# Mutating a minibinder against 4a-hydroxytetrahydrobiopterin dehydratase

The most distinctive residue at this site is a tyrosine in the proline-rich tail of the target, 4a-hydroxytetrahydrobiopterin dehydratase from Chloroflexota. Beside that tail lies a helical surface of leucines, alanines and polar side chains.

Target sequence: MPRILKIYSPDEIRQRLAGHTDWSLGDDNQLHASYTLKNFAQVMLFVNAIAHLAETANHHPDLLIHDWKHLTISLMTHDQGGITDLDLNLIQQIDALPRYAPA

Starting minibinder, 94 residues: GDDDGDLDEEEKLRIFVKLYMKGVKRLAKIIDEKRKIEEEELGEEAKEKLKKKIKKAIKKNEKDAKIIKKLYPDDPEAPEVFEQMANYLKTLLQ

Co-folded model of the target and the binder:
Amino acid sequence: MPRILKIYSPDEIRQRLAGHTDWSLGDDNQLHASYTLKNFAQVMLFVNAIAHLAETANHHPDLLIHDWKHLTISLMTHDQGGITDLDLNLIQQIDALPRYAPA
Amino acid sequence: GDDDGDLDEEEKLRIFVKLYMKGVKRLAKIIDEKRKIEEEELGEEAKEKLKKKIKKAIKKNEKDAKIIKKLYPDDPEAPEVFEQMANYLKTLLQ
């Protein structure tokens, strides 16, 4: 059965992002989050967890690891040209991931 | 001492990472199955089967939290990682 994906307006996106304080809608019409973690190992652990969620959902964000302990995520549904439930559902899953690792 | 001095810090971290990734994999499978049930409008048998899997996953995360609490007795945030995953799974039972 083909899936029909709603493309959300900017106002709807901002409403749906209420409570997801790490995420915002950028001028490029993509969802963005930035993280400063304790160290490179913690970044890699978080990235591996995100990768597993993305593979399971068959929906993949852009991930940029930079300056050894920083992670930037960018997310949209490229084949639909906008933000869909695929993006918003993945954000909920990423926000459910703990980001702590012991020293 | 009489703490966990038999394991060095690298071995403890390896155990933590292993259990963390097992928890993430359990969470991902449950979320994917829940979505399939909703999209395919599957019936009560599928929903009850998932509910049992969620309860089992909650218990595994709680057991892992206890393991990590013993490994890291001075770091209460470490076992909270697994408690957070268990609590999220509890919200999926609603």
């Amino acid at each position: 059965m083909p899936r029909i994906l709603k493309i959300y307006s900017p106002d709807e996106i901002r409403q749906r992002l209420a409570g997801h304080t790490d995420w915002s809608l950028g001028d490029d019409n993509q969802l963005h989050a930035s993280y400063t973690l304790k160290n490179f190992a913690q970044v890699m652990l978080f990235v591996n967890a995100i990768a597993h969620l993305a593979e399971t959902a068959n929906h993949h964000p852009d991930l940029l690891i930079h300056d050894w302990k920083h992670l930037t995520i960018s997310l949209m549904t490229h084949d639909q040209g906008g933000i869909t439930d695929l993006d918003l559902n993945l954000i909920q899953q990423i926000d459910a991931l703990p980001r702590y690792a012991p020293a | 001492g009489d703490d966990d001095g038999d394991l060095d810090e690298e071995e403890k971290l390896r155990i933590f990472v292993k259990l963390y990734m097992k928890g993430v994999k359990r969470l991902a499978k449950i979320i994917d199955e829940k979505r399939k049930i909703e999209e395919e409008e599957l019936g009560e048998e599928a929903k009850e089967k998932l509910k049992k899997k969620i309860k089992k996953a909650i218990k595994k995360n709680e057991k892992d939290a206890k393991i990590i609490k013993k490994l890291y007795p001075d770091d209460p945030e470490a076992p909270e990682v697994f408690e957070q995953m268990a609590n999220y799974l509890k919200t999926l039972l609603q």

The binder lays helix 1 across the target's Leu45, Ala49 and His52, while helix 3 and the preceding loop meet the tail around Pro98 and Tyr100. All structures here are computed, as is every verdict on whether a mutation helps, harms or preserves binding; nothing is measured.

## 1. Glu45 to Lys, Met85 to Phe

Changing the binder's Glu45 to Lys and Met85 to Phe gives a mutant that far outperforms the start in silico and becomes the running best. Position 45, on helix 2, has no lasting target contact with either side chain. Phe85, on helix 3, meets target Pro98 just as methionine does. Aromatic rings often sit well against proline, but the charge reversal could also matter, so neither mutation gets sole credit.

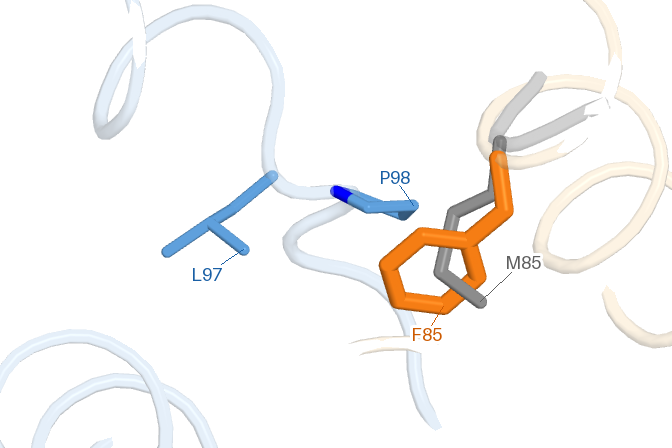
Met85 to Phe beside target Leu97 and Pro98, with the old side chain gray, the new one orange and target residues blue. Here and below, any dashes link polar atoms that lie close in one sampled model; only those that persist from model to model count as bonds in the text.

## 2. Asp75 to Ala, Glu77 to Ser

With Asp75 to Ala and Glu77 to Ser, the binder ranks far worse than the running best. Both original residues touch target Tyr100, and the loop residue Asp75 also hydrogen-bonds to it. Alanine's side chain cannot make that bond, which is a plausible cause, but the mutant's placement is too uncertain to read new contacts.

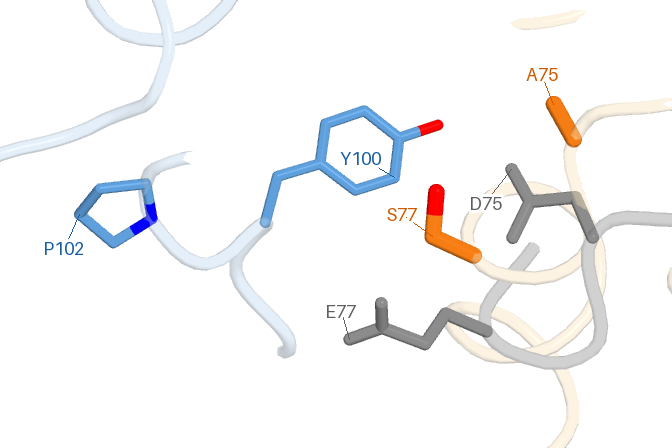
Asp75 to Ala and Glu77 to Ser, with target Tyr100 and Pro102.

## 3. Phe16 to Trp, Tyr20 to Phe

Two helix 1 mutations, Phe16 to Trp and Tyr20 to Phe, together underperform heavily in silico. Trp16 keeps target Ala101 and Pro102 and adds Leu45 and Tyr100. Phe20 still lies against target Leu45, Ala49 and Pro98, but without a hydroxyl it loses the hydrogen bond to Pro98's backbone. Binder Met21 also leaves target Asn48. The missing bond may be the cost, although tryptophan's bulk is another candidate.

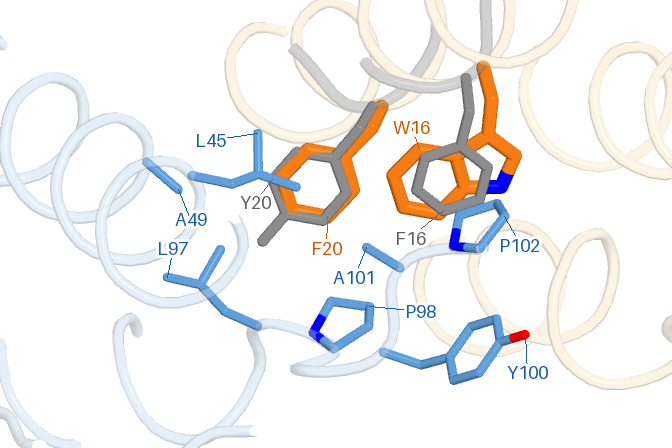
Phe16 to Trp and Tyr20 to Phe among target Leu45, Ala49, Pro98, Tyr100 and Pro102.

## 4. Leu13 to Lys, Ala28 to Ile

Pairing Leu13 to Lys with Ala28 to Ile ranks far worse. Position 13 gives up a marginal contact with target Pro102. Further along helix 1, Ala28 touches only target Thr56, whereas isoleucine also reaches His52 and Leu53. Binder Val24 and Lys25 lose that histidine, and Met21 shifts onto it from target Ala49. The branched side chain may gain its contacts by displacing its neighbors.

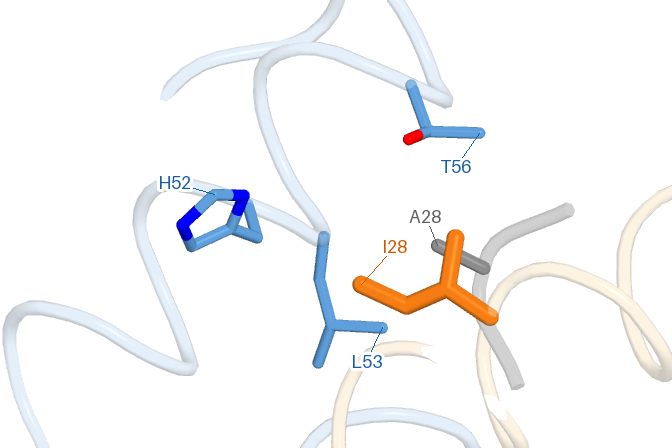
Ala28 to Ile beside target His52, Leu53 and Thr56.

## 5. Phe16 to Ile, Glu77 to Leu

The mutant carrying Phe16 to Ile and Glu77 to Leu underperforms by a wide margin in silico. In the running best, both positions hold the target's tail: Phe16 at Ala101 and Pro102, Glu77 at Tyr100. Changing both may loosen that hold, but no reliable arrangement of the complex emerges to confirm it.

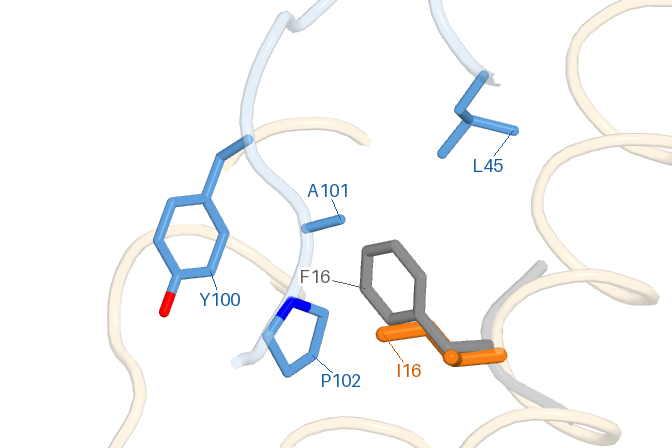
Phe16 to Ile, laid onto the earlier design's pose, with target Leu45, Tyr100, Ala101 and Pro102.

## 6. Leu27 to Asp, Val81 to Thr

Mutating Leu27 to Asp and Val81 to Thr makes the design rank worse. Leu27 only grazes target Leu97, and aspartate finds no regular partner. On helix 3, Val81 spans target Pro98 and Tyr100, but threonine keeps only the proline, while binder Phe16 picks up the tyrosine. Both mutations add polarity near largely nonpolar groups, which probably suits this patch poorly.

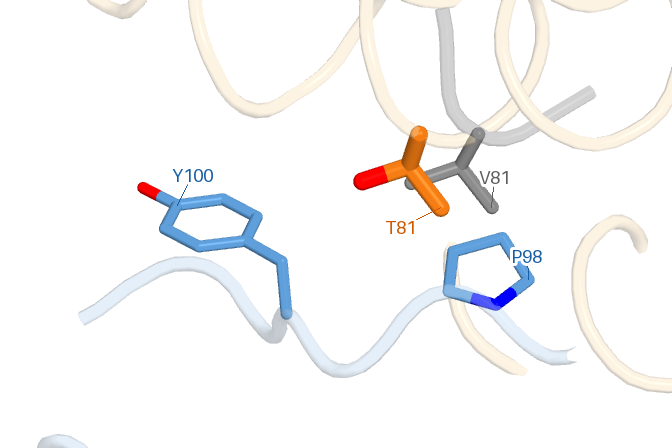
Val81 to Thr with target Pro98 and Tyr100.

## 7. Val81 to Ala, Tyr88 to Glu

Val81 to Ala plus Tyr88 to Glu ranks far worse. Like threonine, Ala81 retains target Pro98 and loses Tyr100, which binder Phe16 and Ala78 now touch. Glu88 still meets target Ala96, but offers that methyl group a charged side chain in place of a ring. Reduced nonpolar coverage at either position could explain the drop.

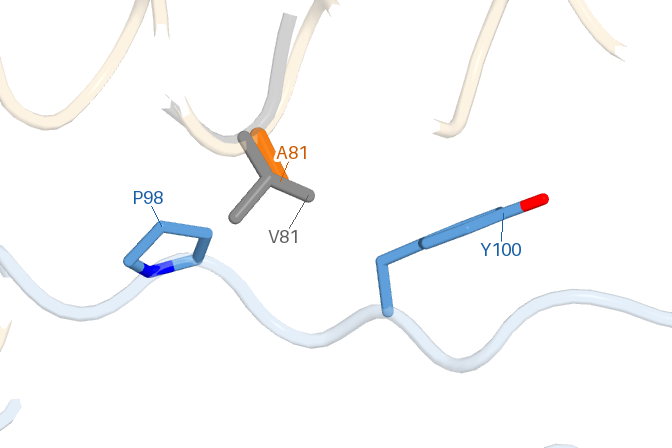
Val81 to Ala with target Pro98 and Tyr100.

## 8. Asp32 to Leu

On its own, Asp32 to Leu leaves the ranking about the same and is not kept. Either side chain rests against target Thr56 from helix 1. Threonine carries both a methyl and a hydroxyl, which may be why it accepts such different neighbors.

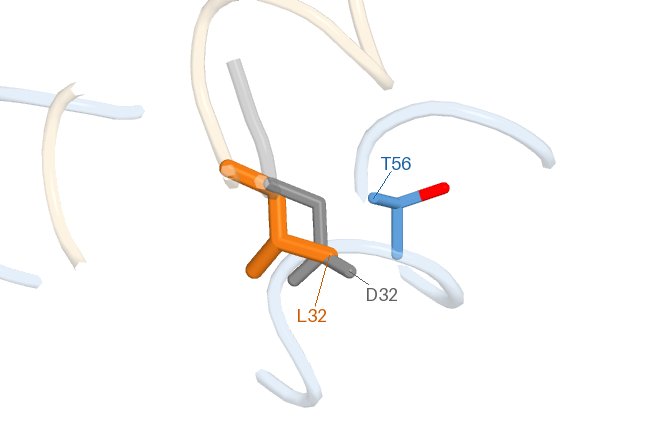
Asp32 to Leu next to target Thr56.

## 9. Val24 to Met, Tyr88 to Leu

Combining Val24 to Met with Tyr88 to Leu underperforms sharply in silico. Val24 sits against target Ala49 and His52, and Tyr88 against target Ala96; the mutant cannot be placed with confidence. Methionine may be too long for valine's space. This is also another large loss involving Tyr88, though neither mutant tests that residue alone.

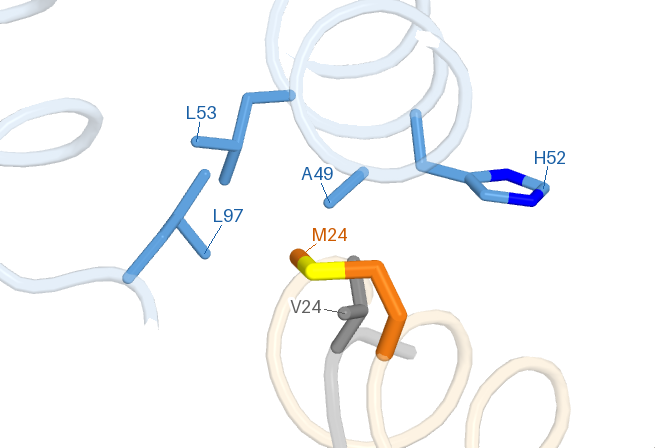
Val24 to Met with target Ala49, His52, Leu53 and Leu97.

## 10. Lys29 to Glu

Switching Lys29 to Glu ranks about level with the running best, which stays unchanged. Although position 29 belongs to helix 1, neither side chain consistently reaches the target, so its charge seems to matter little.

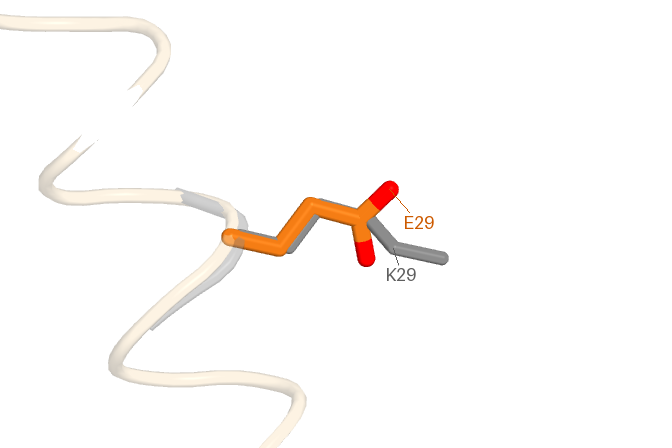
Lys29 to Glu, with no target residue near enough to draw.

## 11. Glu77 to Leu, Val81 to Met

Glu77 to Leu with Val81 to Met roughly ties in silico and is not carried forward. Leu77 maintains the contact with target Tyr100. Met81 keeps target Pro98 and Tyr100 and adds Arg99, but binder Phe16 loses target Ala101 and Pro102, and binder Tyr72 also loses Pro102. Gains and losses may cancel. Since Leu77 is tolerated here, suspicion in mutant 5 shifts toward Ile16.

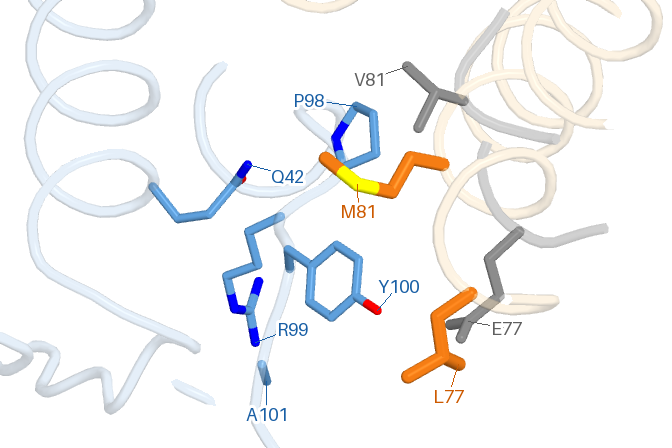
Val81 to Met and Glu77 to Leu with target Gln42 and Pro98 through Ala101.

## 12. Met21 to Ile, Glu77 to Arg

After Met21 to Ile and Glu77 to Arg, the ranking hardly moves, and neither is kept. Ile21 retains target Leu45 and Asn48 but trades Ala49 for His52, which binder Val24 loses. Arg77 still touches target Tyr100. Glutamate, leucine and arginine all manage this, suggesting that the carbon portion of the side chain counts more than its charge.

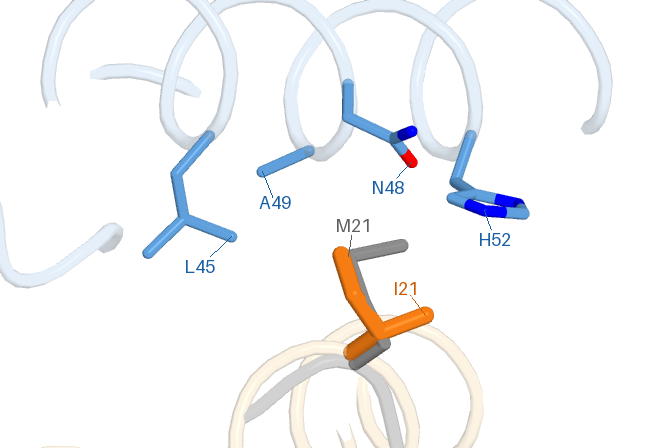
Met21 to Ile with target Leu45, Asn48, Ala49 and His52.

## 13. Glu10 to Asp

The single mutation Glu10 to Asp outperforms the running best in silico and is carried forward. It shortens a helix 1 side chain by one methylene and preserves the charge. Neither version has a persistent target partner, so the contacts do not explain the gain.

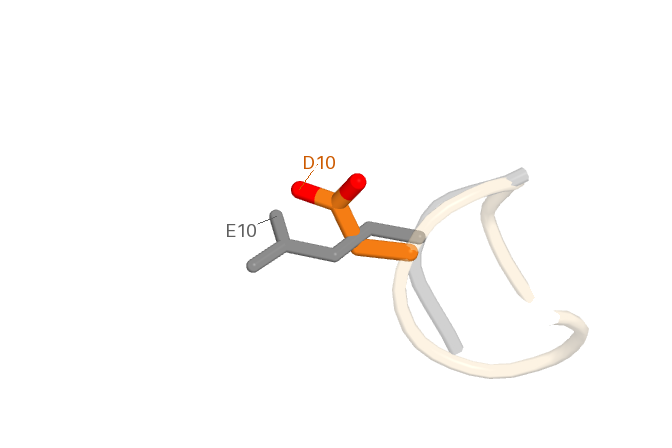
Glu10 to Asp, with no target residue close enough to show.

## 14. Leu27 to Ile

Changing Leu27 to Ile makes little difference to the ranking, so leucine stays. A faint contact with target Ala96 disappears at no evident cost, as might be expected for a conservative swap at the interface's edge.

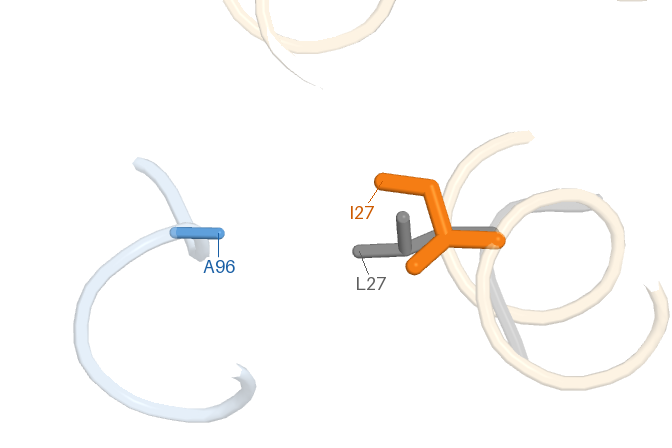
Leu27 to Ile near target Ala96.

## 15. Leu7 to Gly, Phe85 to Ile

A binder with Leu7 to Gly and Phe85 to Ile ranks far worse. Loop position 7 has no stable target contact before or after, and Ile85 still meets target Pro98. On helix 1, Met21 moves from target Ala49 to His52, which binder Val24 loses. Glycine's flexibility or isoleucine's branching might alter how the binder's helices sit.

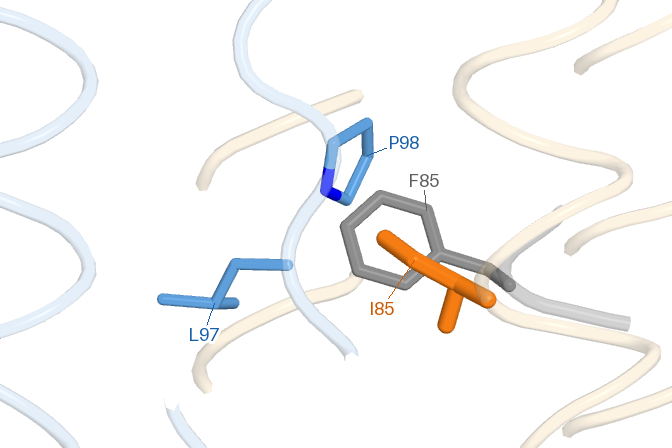
Phe85 to Ile beside target Leu97 and Pro98.

## 16. Lys25 to Ile, Phe85 to Tyr

Together, Lys25 to Ile and Phe85 to Tyr underperform badly in silico. They keep their respective target partners, His52 and Pro98, although binder Val17 loses target Leu45. A poorly accommodated hydroxyl at 85 or a branched residue at 25 could be responsible, but the contacts say little about so large a drop.

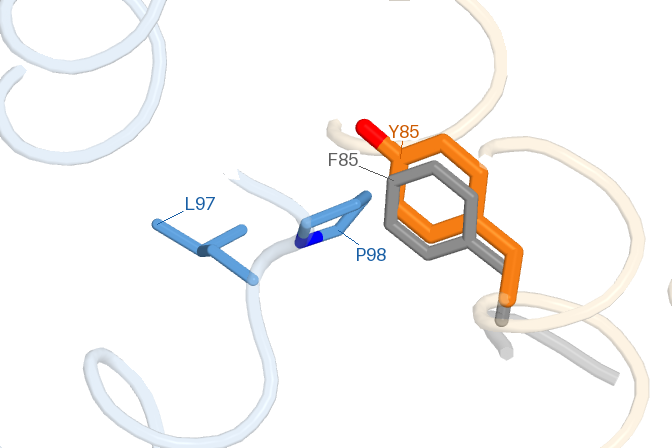
Phe85 to Tyr beside target Leu97 and Pro98.

## 17. Val17 to Glu, Phe85 to Ala

Val17 to Glu with Phe85 to Ala ranks better and becomes the running best. Glu17 still touches target Leu45, and Ala85 still touches target Pro98. Along helix 1, Phe16 leaves target Ala101 and Pro102 for Leu45, Leu27 settles against target Ala96, and Val24 loses target His52. The backbone of binder Ala28 gains a hydrogen bond to target Gln93.

A smaller residue at 85 may let the binder reseat, though Glu17's share cannot be separated. Evidently the Pro98 contact does not require an aromatic ring here.

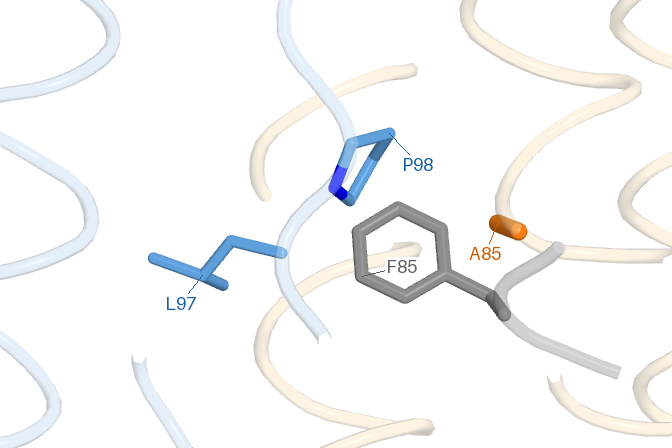
Phe85 to Ala beside target Leu97 and Pro98.

## What this target wants

Mutant 17 is the overall best, ranking far better than the start with a confidently predicted interface. Relative to the start, it carries Glu10 to Asp, Val17 to Glu, Glu45 to Lys and Met85 to Ala.

Final sequence: GDDDGDLDEDEKLRIFEKLYMKGVKRLAKIIDEKRKIEEEELGEKAKEKLKKKIKKAIKKNEKDAKIIKKLYPDDPEAPEVFEQAANYLKTLLQ

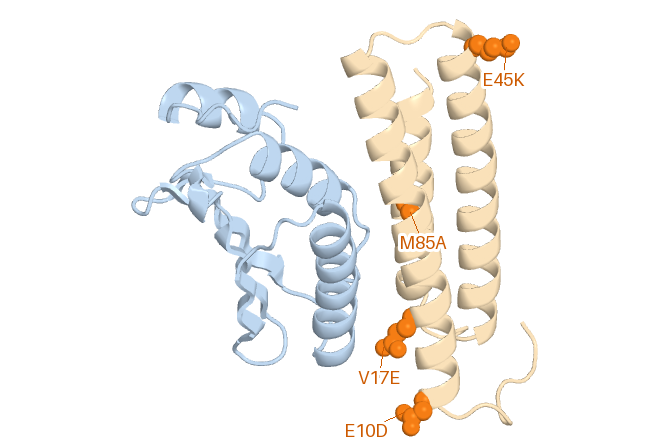
The final complex, with the target pale blue, the binder pale orange and side chains that differ from the start as orange spheres.

The predictions favor a binder that surrounds target Pro98 and Tyr100. On the binder, that means Tyr20 hydrogen-bonding to the proline's backbone, Asp75 hydrogen-bonding to the tyrosine, and valine or methionine at 81 touching both. In the final model, Asp75 also forms a salt bridge with target Lys38. Binder position 77 accepts varied longer side chains, and 85 fares well with alanine or phenylalanine.

Against the target's helices, the models favor binder Phe16, a nonpolar residue at 21, compact Val24 and Ala28, and Tyr88. They also prefer Asp10, for no visible reason, while positions 29 and 32 tolerate the swaps tried.

For predicted binding, avoid extra bulk at binder positions 24 and 28, polar residues at 27 and 81, isoleucine or tyrosine at 85, replacing Phe16 or Tyr88, and removing the hydrogen-bonding groups at 20 and 75. Each of these warnings comes from paired mutations, so the blame on any single position remains an inference.